The target was the flagellar secretion chaperone FliS from Erwiniaceae.

Target sequence: MYSNDHLDGYDYLSADLERQVATATPHQLVLIMFSGLMDELVRAKSHIHAKRYEQKAHSINRCIDLLNALSSALNVEQGGELARSLASLYDYAVRCLYEASHQLSVDKITEVESLLTEIEAGWREMAV

Starting minibinder sequence: MLTIREELERVVKFMRRAARAGRERGFTEEQIEEVAAAAFLGKAFAALRKLGFTEEEIEEMWRP

Structure prediction before any mutation:
Amino acid sequence: MYSNDHLDGYDYLSADLERQVATATPHQLVLIMFSGLMDELVRAKSHIHAKRYEQKAHSINRCIDLLNALSSALNVEQGGELARSLASLYDYAVRCLYEASHQLSVDKITEVESLLTEIEAGWREMAV
Amino acid sequence: MLTIREELERVVKFMRRAARAGRERGFTEEQIEEVAAAAFLGKAFAALRKLGFTEEEIEEMWRP
């Protein structure tokens, strides 16, 4: 069912999500960014498996845009070493995604998923 | 100098220590989640200062 997918998948959240990223509180921003990044990484893997290369490029480019937005929001003057470490991690993730796109590598996408999940897991384990 | 694995481990340790410190002071789960969100954006030190943590306490959280 290809003919109607873009109506359902396109009008609902995409433009509003990007606006929300631009105006979000820090808490809201992280929730939105994690959800969007993980969703697009899963989509990119699915697109690689199905050889939908234009759609894979779109999903990967959207992930890169989100990571670059996070990097741009970093305040290295006030964030100090934490901001620099996060910048290194975001830059690494972007490089992995460029490689994944060129090489059609699900493994590189999985590496980015792992990286982001470990950051989130630090907070989840605090519930212990 | 640090590898990506070492950078990640330092960030994760910091997040874990900050959350523990917040619970010990009686901050709510929502307040701790806001520090987590701020950490993801590189603003956690400012968020911790806003909650009343000293520079010395923040430095201890950031230790490798």

All structures and changes in binding described here were computed, not measured.

The first mutant, Ala37Asp, kept about the predicted binding strength of the starting design. In binder helix 2, Ala37 had rested against target His27 and Val30. The aspartate instead lay against target Pro26 and hydrogen-bonded to the His27 backbone, while binder Phe40 lost its contacts with target Leu70 and Tyr90. Gains and losses may have cancelled, and the edit was not kept.

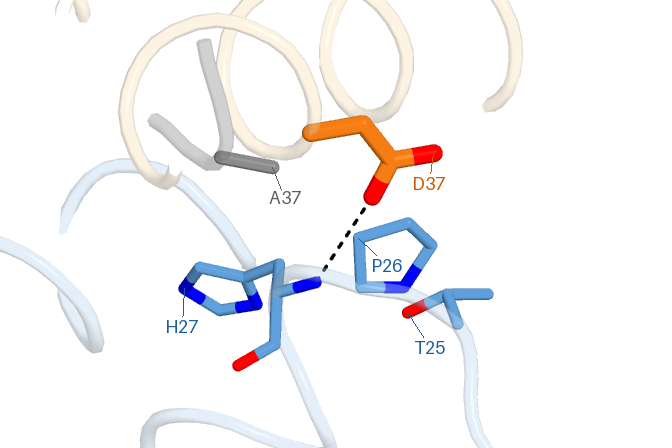
Ala37Asp near target Thr25, Pro26 and His27, with the old binder laid onto the new pose (old side chain gray, new one orange, target residues blue). The close-ups each come from a single predicted structure, whose polar contacts are dashed; the text goes by what most predictions agree on, which may be fewer bonds.

For Val11Thr with Ala46Asp, predicted affinity improved. Val11, in binder helix 1, had packed against target Leu86, whereas the similarly sized but more polar threonine only grazed Leu82, Ser85, Leu86 and Leu89. Binder position 46, in helix 3, had no stable target contact before or after. Elsewhere, binder Arg16 reached target Gly122 and binder Ala18 reached target Trp123. The contacts did not clearly explain the gain or single out either edit, and both were carried forward.

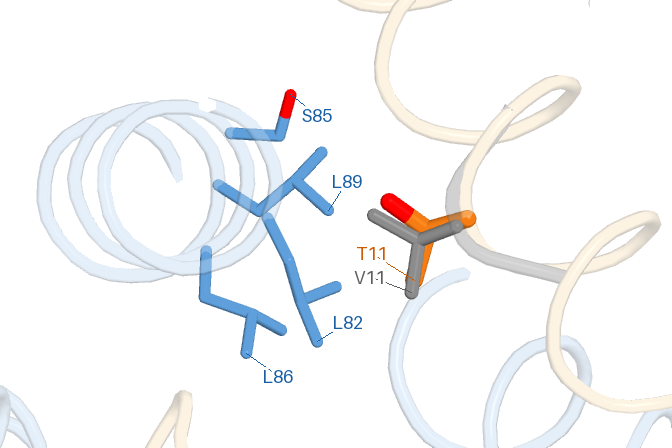
Val11Thr beside target Leu82, Ser85, Leu86 and Leu89.

With Ile4Phe and Val12Tyr, the binder was predicted to be a looser partner than the best design so far. In helix 1, Ile4 had contacted target Tyr92, and binder Val12 had contacted target Glu118. The mutant could not be placed reliably on FliS, so crowding by the aromatic rings was only a possible cause. Both edits were dropped.

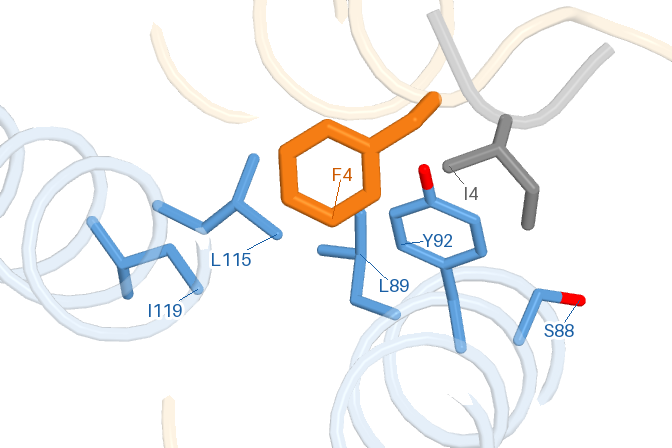
Ile4Phe with target Ser88, Leu89, Tyr92 and Leu115.

The modelled interaction of the Leu41Thr mutant was about as strong as that of the best design so far. In binder helix 2, the leucine had leaned on target Val30. Threonine met target Ala73 instead, and its backbone hydrogen-bonded to that of Asn75. This looked like an even trade, and the leucine stayed.

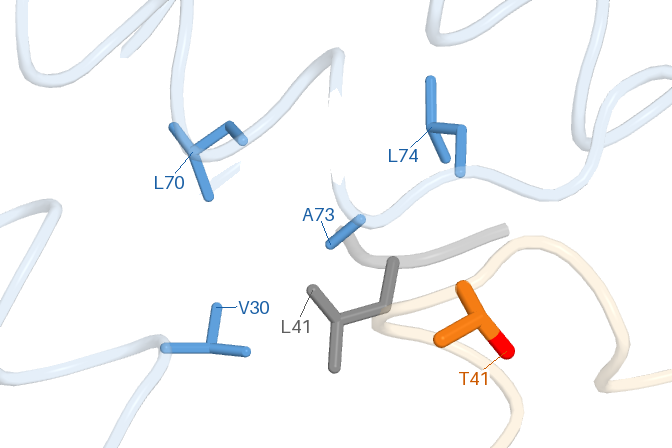
Leu41Thr among target Val30, Leu70, Ala73 and Leu74.

Predicted affinity rose with Lys43Leu. The lysine, in binder helix 3, had only brushed target Ala73, while leucine settled against target Asn75 and Gln78. Even polar residues offer carbon atoms and flat amide faces for packing, and leucine probably covered these better than a flexible, charged chain. This mutant became the best design so far.

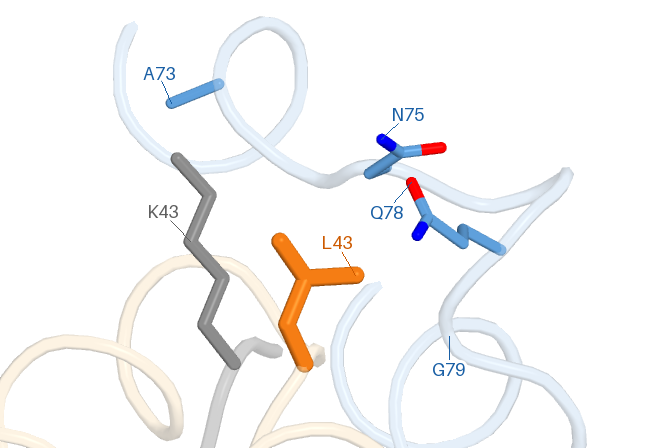
Lys43Leu beside target Ala73, Asn75, Gln78 and Gly79.

Introducing Val12Tyr and Gly42His gave FliS a far looser predicted partner, with no dependable binding arrangement. Binder Val12 had touched target Glu118, and Gly42, in the loop after binder helix 2, had lain just within reach of target Leu74, Gly79, Leu82, Ala83 and Leu86. A ring may not have fitted there, although Val12Tyr, present in an earlier weakened mutant, could also have been responsible. Neither edit was kept.

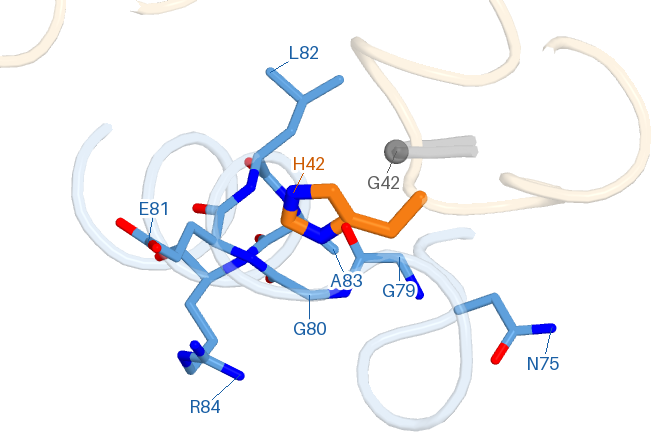
Gly42His, laid onto the earlier design's pose, near target Gly79, Leu82 and Ala83.

The Leu8Phe mutant lost much of its computed binding strength against the best design so far. In binder helix 1, Leu8 had nestled among target Leu89, Leu115, Glu118 and Ile119. No trustworthy complex emerged with phenylalanine, suggesting that this largely aliphatic patch suited a branched chain better than a broad, rigid ring. Leucine was retained.

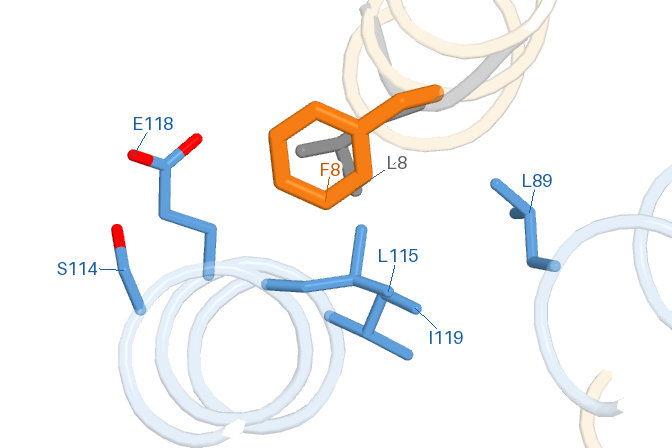
Leu8Phe among target Leu89, Leu115, Glu118 and Ile119.

Expected affinity was compromised by Phe40Val, and the edit was discarded. From binder helix 2, the phenylalanine had spanned target His27, Val30, Leu31 and Trp123. Valine contacted target Val30 and Phe34 and made a backbone hydrogen bond to Tyr90. These apparently did not make up for the packing lost around target His27 and Trp123.

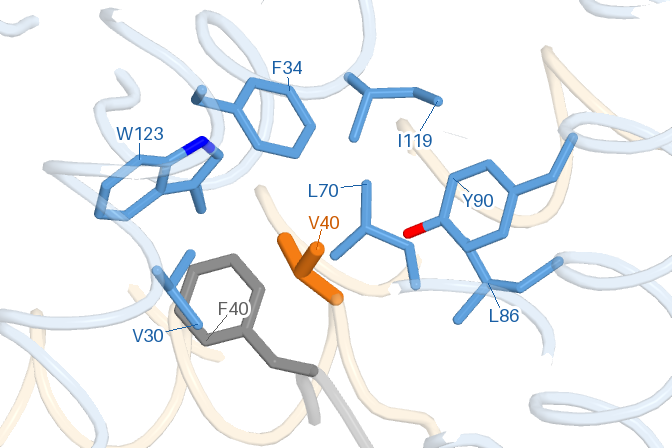
Phe40Val with target Val30, Phe34, Tyr90 and Trp123.

Arg5Glu left the binder an essentially unchanged partner in the predictions. The arginine, in helix 1, had formed a salt bridge with target Glu118, and glutamate made no lasting contact. That even charge reversal was tolerated suggested the bridge contributed little, as is common for ion pairs exposed to water. The edit was not adopted.

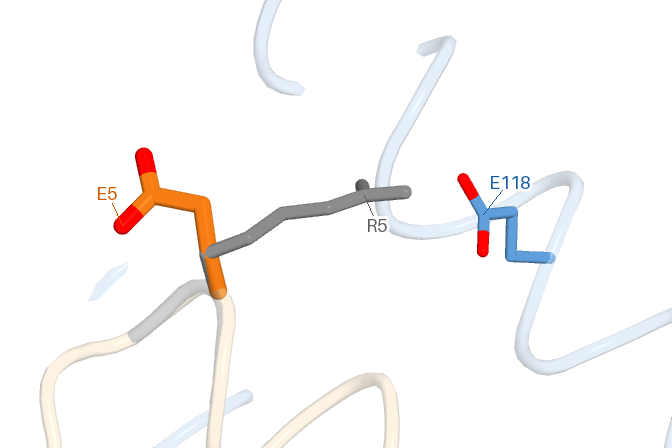
Arg5Glu beside target Glu118.

The interaction of the Thr11Lys mutant was predicted to be far weaker than that of the best design so far. There, binder Thr11 hydrogen-bonded to target Ser85 and packed against Leu86. The mutant had no reliable placement, plausibly because a long, charged chain suited this leucine-rich surface less well than compact valine or threonine. Threonine stayed.

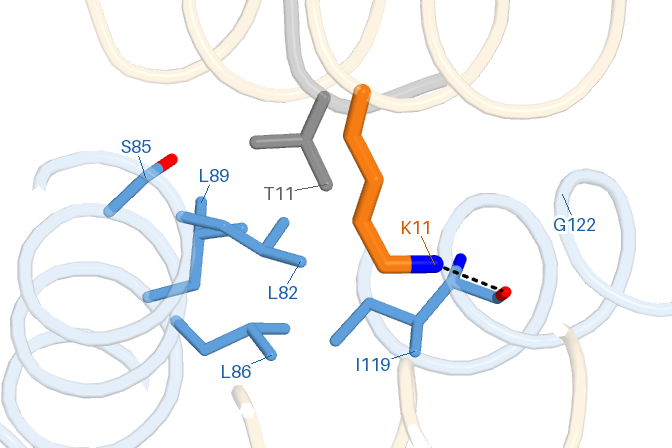
Thr11Lys near target Leu82, Ser85, Leu86 and Leu89.

For Val35Tyr with Phe40Gly, computed affinity fell. In binder helix 2, position 35 contacted target Met126 with either side chain. Glycine at binder position 40 gave up the ring's packing and only skimmed target Val30, Leu74 and Trp123. Lost packing and glycine's low helix propensity were plausible causes, but the tyrosine's effect could not be separated. Both edits were set aside.

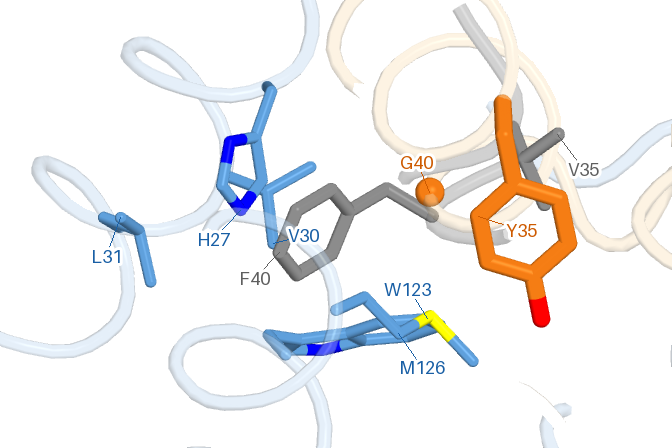
Phe40Gly and Val35Tyr with target His27, Val30, Trp123 and Met126.

With Met15Phe and Gly42Met, the binder became a much looser predicted partner, and neither edit was retained. In helix 1, Met15 had lain across target Gly122, Trp123 and Met126, while binder Gly42 had sat close to target Leu74 and Leu82. Either enlargement might have held the surfaces apart, but the modelled complex was too uncertain to tell.

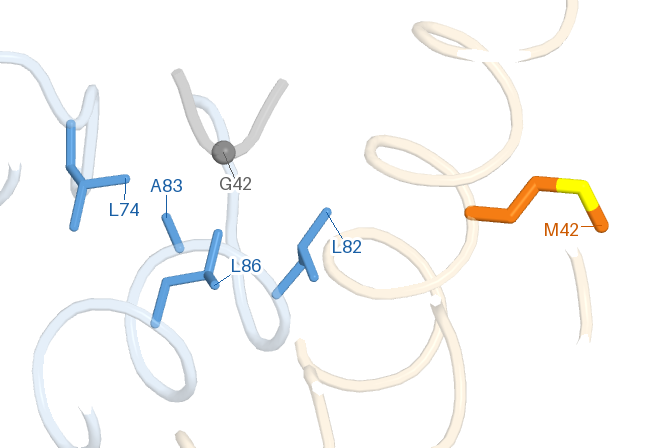
Gly42Met, laid onto the earlier design's pose, among target Leu74, Leu82, Ala83 and Leu86.

The mutant combining Gly42Tyr and Asp46Glu fell far below the best design so far in predicted strength and was dropped. It yielded no credible binding geometry. Binder Asp46 had only grazed target Gln78, and glutamate preserved its charge. Crowding at binder position 42 seemed the likelier cause, since every replacement of that glycine accompanied a large loss, although none was tested alone.

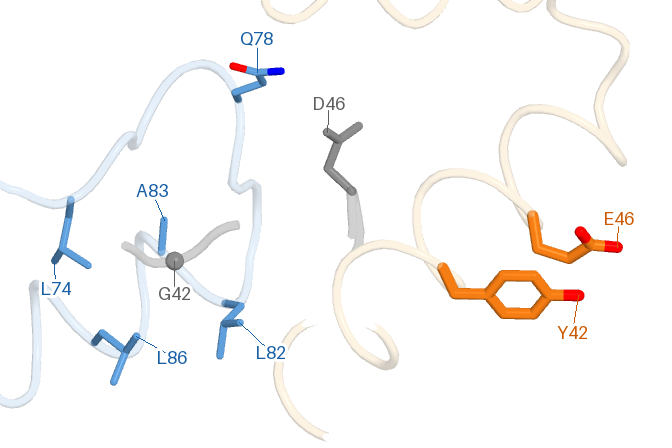
Gly42Tyr and Asp46Glu, laid onto the earlier design's pose, near target Leu74, Gln78, Leu82 and Leu86.

Predicted affinity was severely compromised by Met15Ile. The binder's unbranched, flexible methionine had followed the surface of target Gly122, Trp123 and Met126. Isoleucine is also hydrophobic but is shorter and branches near the backbone, so it may have been unable to match that shape. Its own contacts could not be established, and methionine remained.

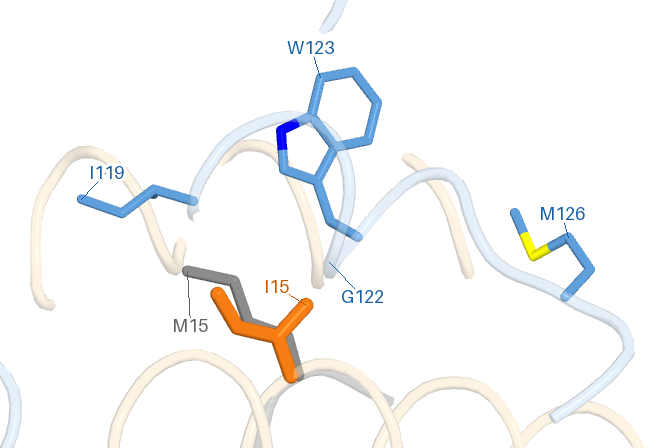
Met15Ile beside target Ile119, Gly122, Trp123 and Met126.

Building Ala19Leu into helix 1 produced a far looser partner in the model. Alanine had touched target Met126, whereas leucine met Trp123. Binder Met15 and Ala39 also lost their hold on target Met126, and the helix 2 contacts around target His27 rearranged. The added bulk apparently disturbed the fit of its neighbours, and the edit was rejected.

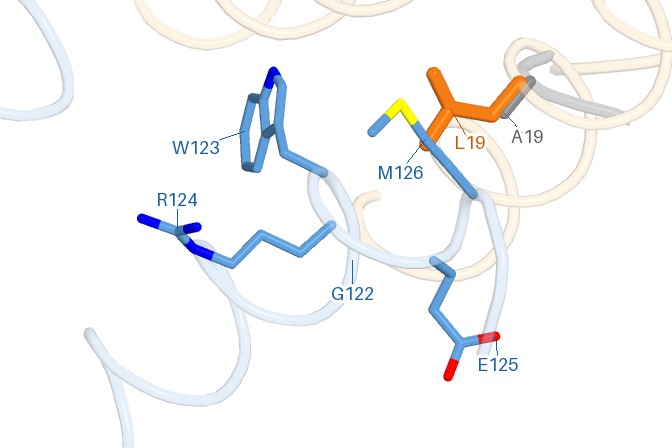
Ala19Leu near target Gly122, Trp123, Glu125 and Met126.

The mutant carrying Ala37Asp and Phe40Ala gained greatly in predicted strength over the best design so far, and both edits were kept. Binder Ala37 had scarcely reached target Pro26 and His27. Aspartate packed against Pro26 and hydrogen-bonded to target Thr25 and the His27 backbone, at the start of a helix, where free backbone amides suit a carboxylate. Binder Ala40 contacted target Pro26 and Trp123, giving up the ring's packing against His27, Val30 and Leu31.

Ala37Asp alone had made little difference in the starting design, and the mutants with valine or glycine at binder position 40 had fared worse. Alanine may have let the aspartate seat better while preserving the helix and the contact with target Trp123, but Phe40Ala was never tested alone.

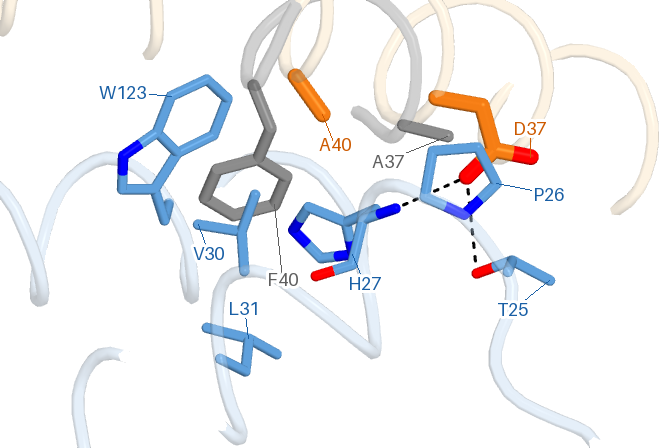
Phe40Ala and Ala37Asp with target Thr25, Pro26, His27 and Trp123.

For Met15Phe with Ala36Val, expected affinity declined against the new best design so far. Binder Phe15 kept methionine's contacts with target Gly122, Trp123 and Met126 and added Leu82. In binder helix 2, Val36 touched target His27 and Met126, as alanine had. The contacts did not explain the decline, and neither edit was carried forward.

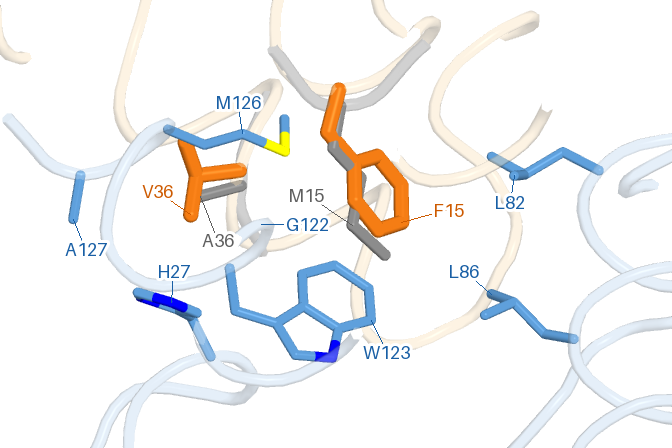
Met15Phe and Ala36Val among target His27, Leu82, Trp123 and Met126.

With Ala39His and Leu43Ile, FliS was predicted to find the binder a looser partner. Histidine, in binder helix 2, retained alanine's contacts with target Trp123 and Met126 and also reached Leu82. Isoleucine, like leucine, lay against target Asn75 and Gln78. A polar ring in a hydrophobic site or the altered branching might have been costly, though the contacts did not settle this. Both edits were dropped.

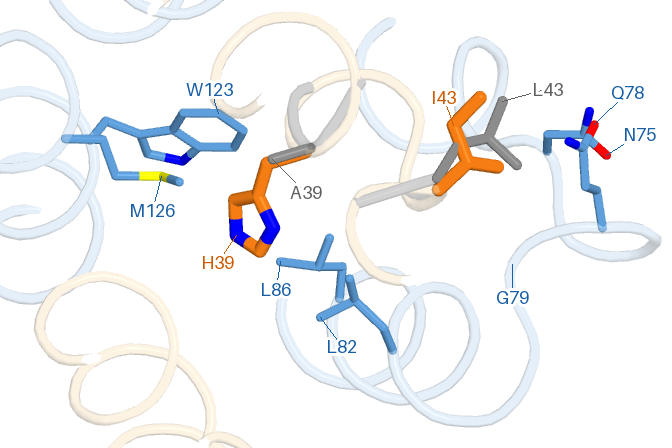
Ala39His and Leu43Ile with target Asn75, Gln78, Leu82, Trp123 and Met126.

The best design overall carried Val11Thr, Ala37Asp, Phe40Ala, Lys43Leu and Ala46Asp. It was predicted to bind far better than the starting design, with a confidently modelled interface.

Final sequence: MLTIREELERTVKFMRRAARAGRERGFTEEQIEEVADAAALGLAFDALRKLGFTEEEIEEMWRP

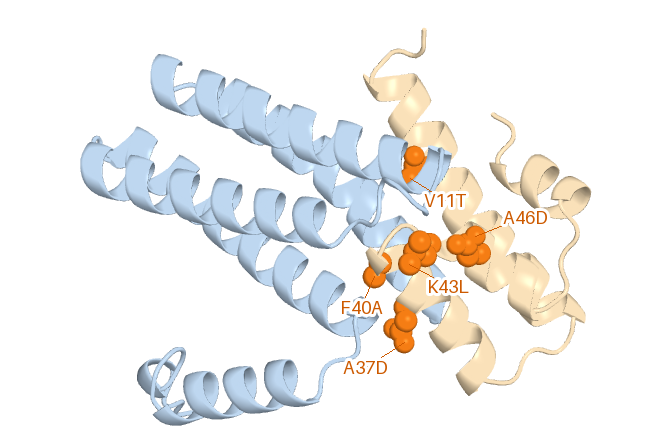
The whole final complex, with the target pale blue, the binder pale orange and the side chains that differ from the start as orange spheres.

The predictions favored a binder whose helix 1 laid closely fitted side chains along the FliS helices: leucine at position 8 against target Leu115, Glu118 and Ile119, a compact threonine at 11 by target Ser85 and Leu86, and flexible methionine at 15 across target Gly122, Trp123 and Met126. Binder Ile4 covered target Tyr92. Binder Phe14, Phe45 and Trp62 gathered around target Leu82, and binder Arg10 and Arg16 paired with target Glu81 and Glu125, although these aromatic and charged positions were never varied.

In binder helix 2, the predictions favored aspartate at 37, hydrogen-bonding to target Thr25 and His27, together with alanine at 40. In helix 3 they favored leucine at 43 against target Asn75 and Gln78, with binder Asp46 also hydrogen-bonding to that glutamine. Binder positions 5 and 41 each tolerated the one edit tried.

The clearest things to avoid in the binder were phenylalanine at 8, lysine at 11, isoleucine at 15 and leucine in place of the small alanine at 19. On the less direct evidence of paired edits, the predictions also favored keeping glycine at 42 and alanine at 36 and 39, and leaving aromatic rings out of positions 4 and 12.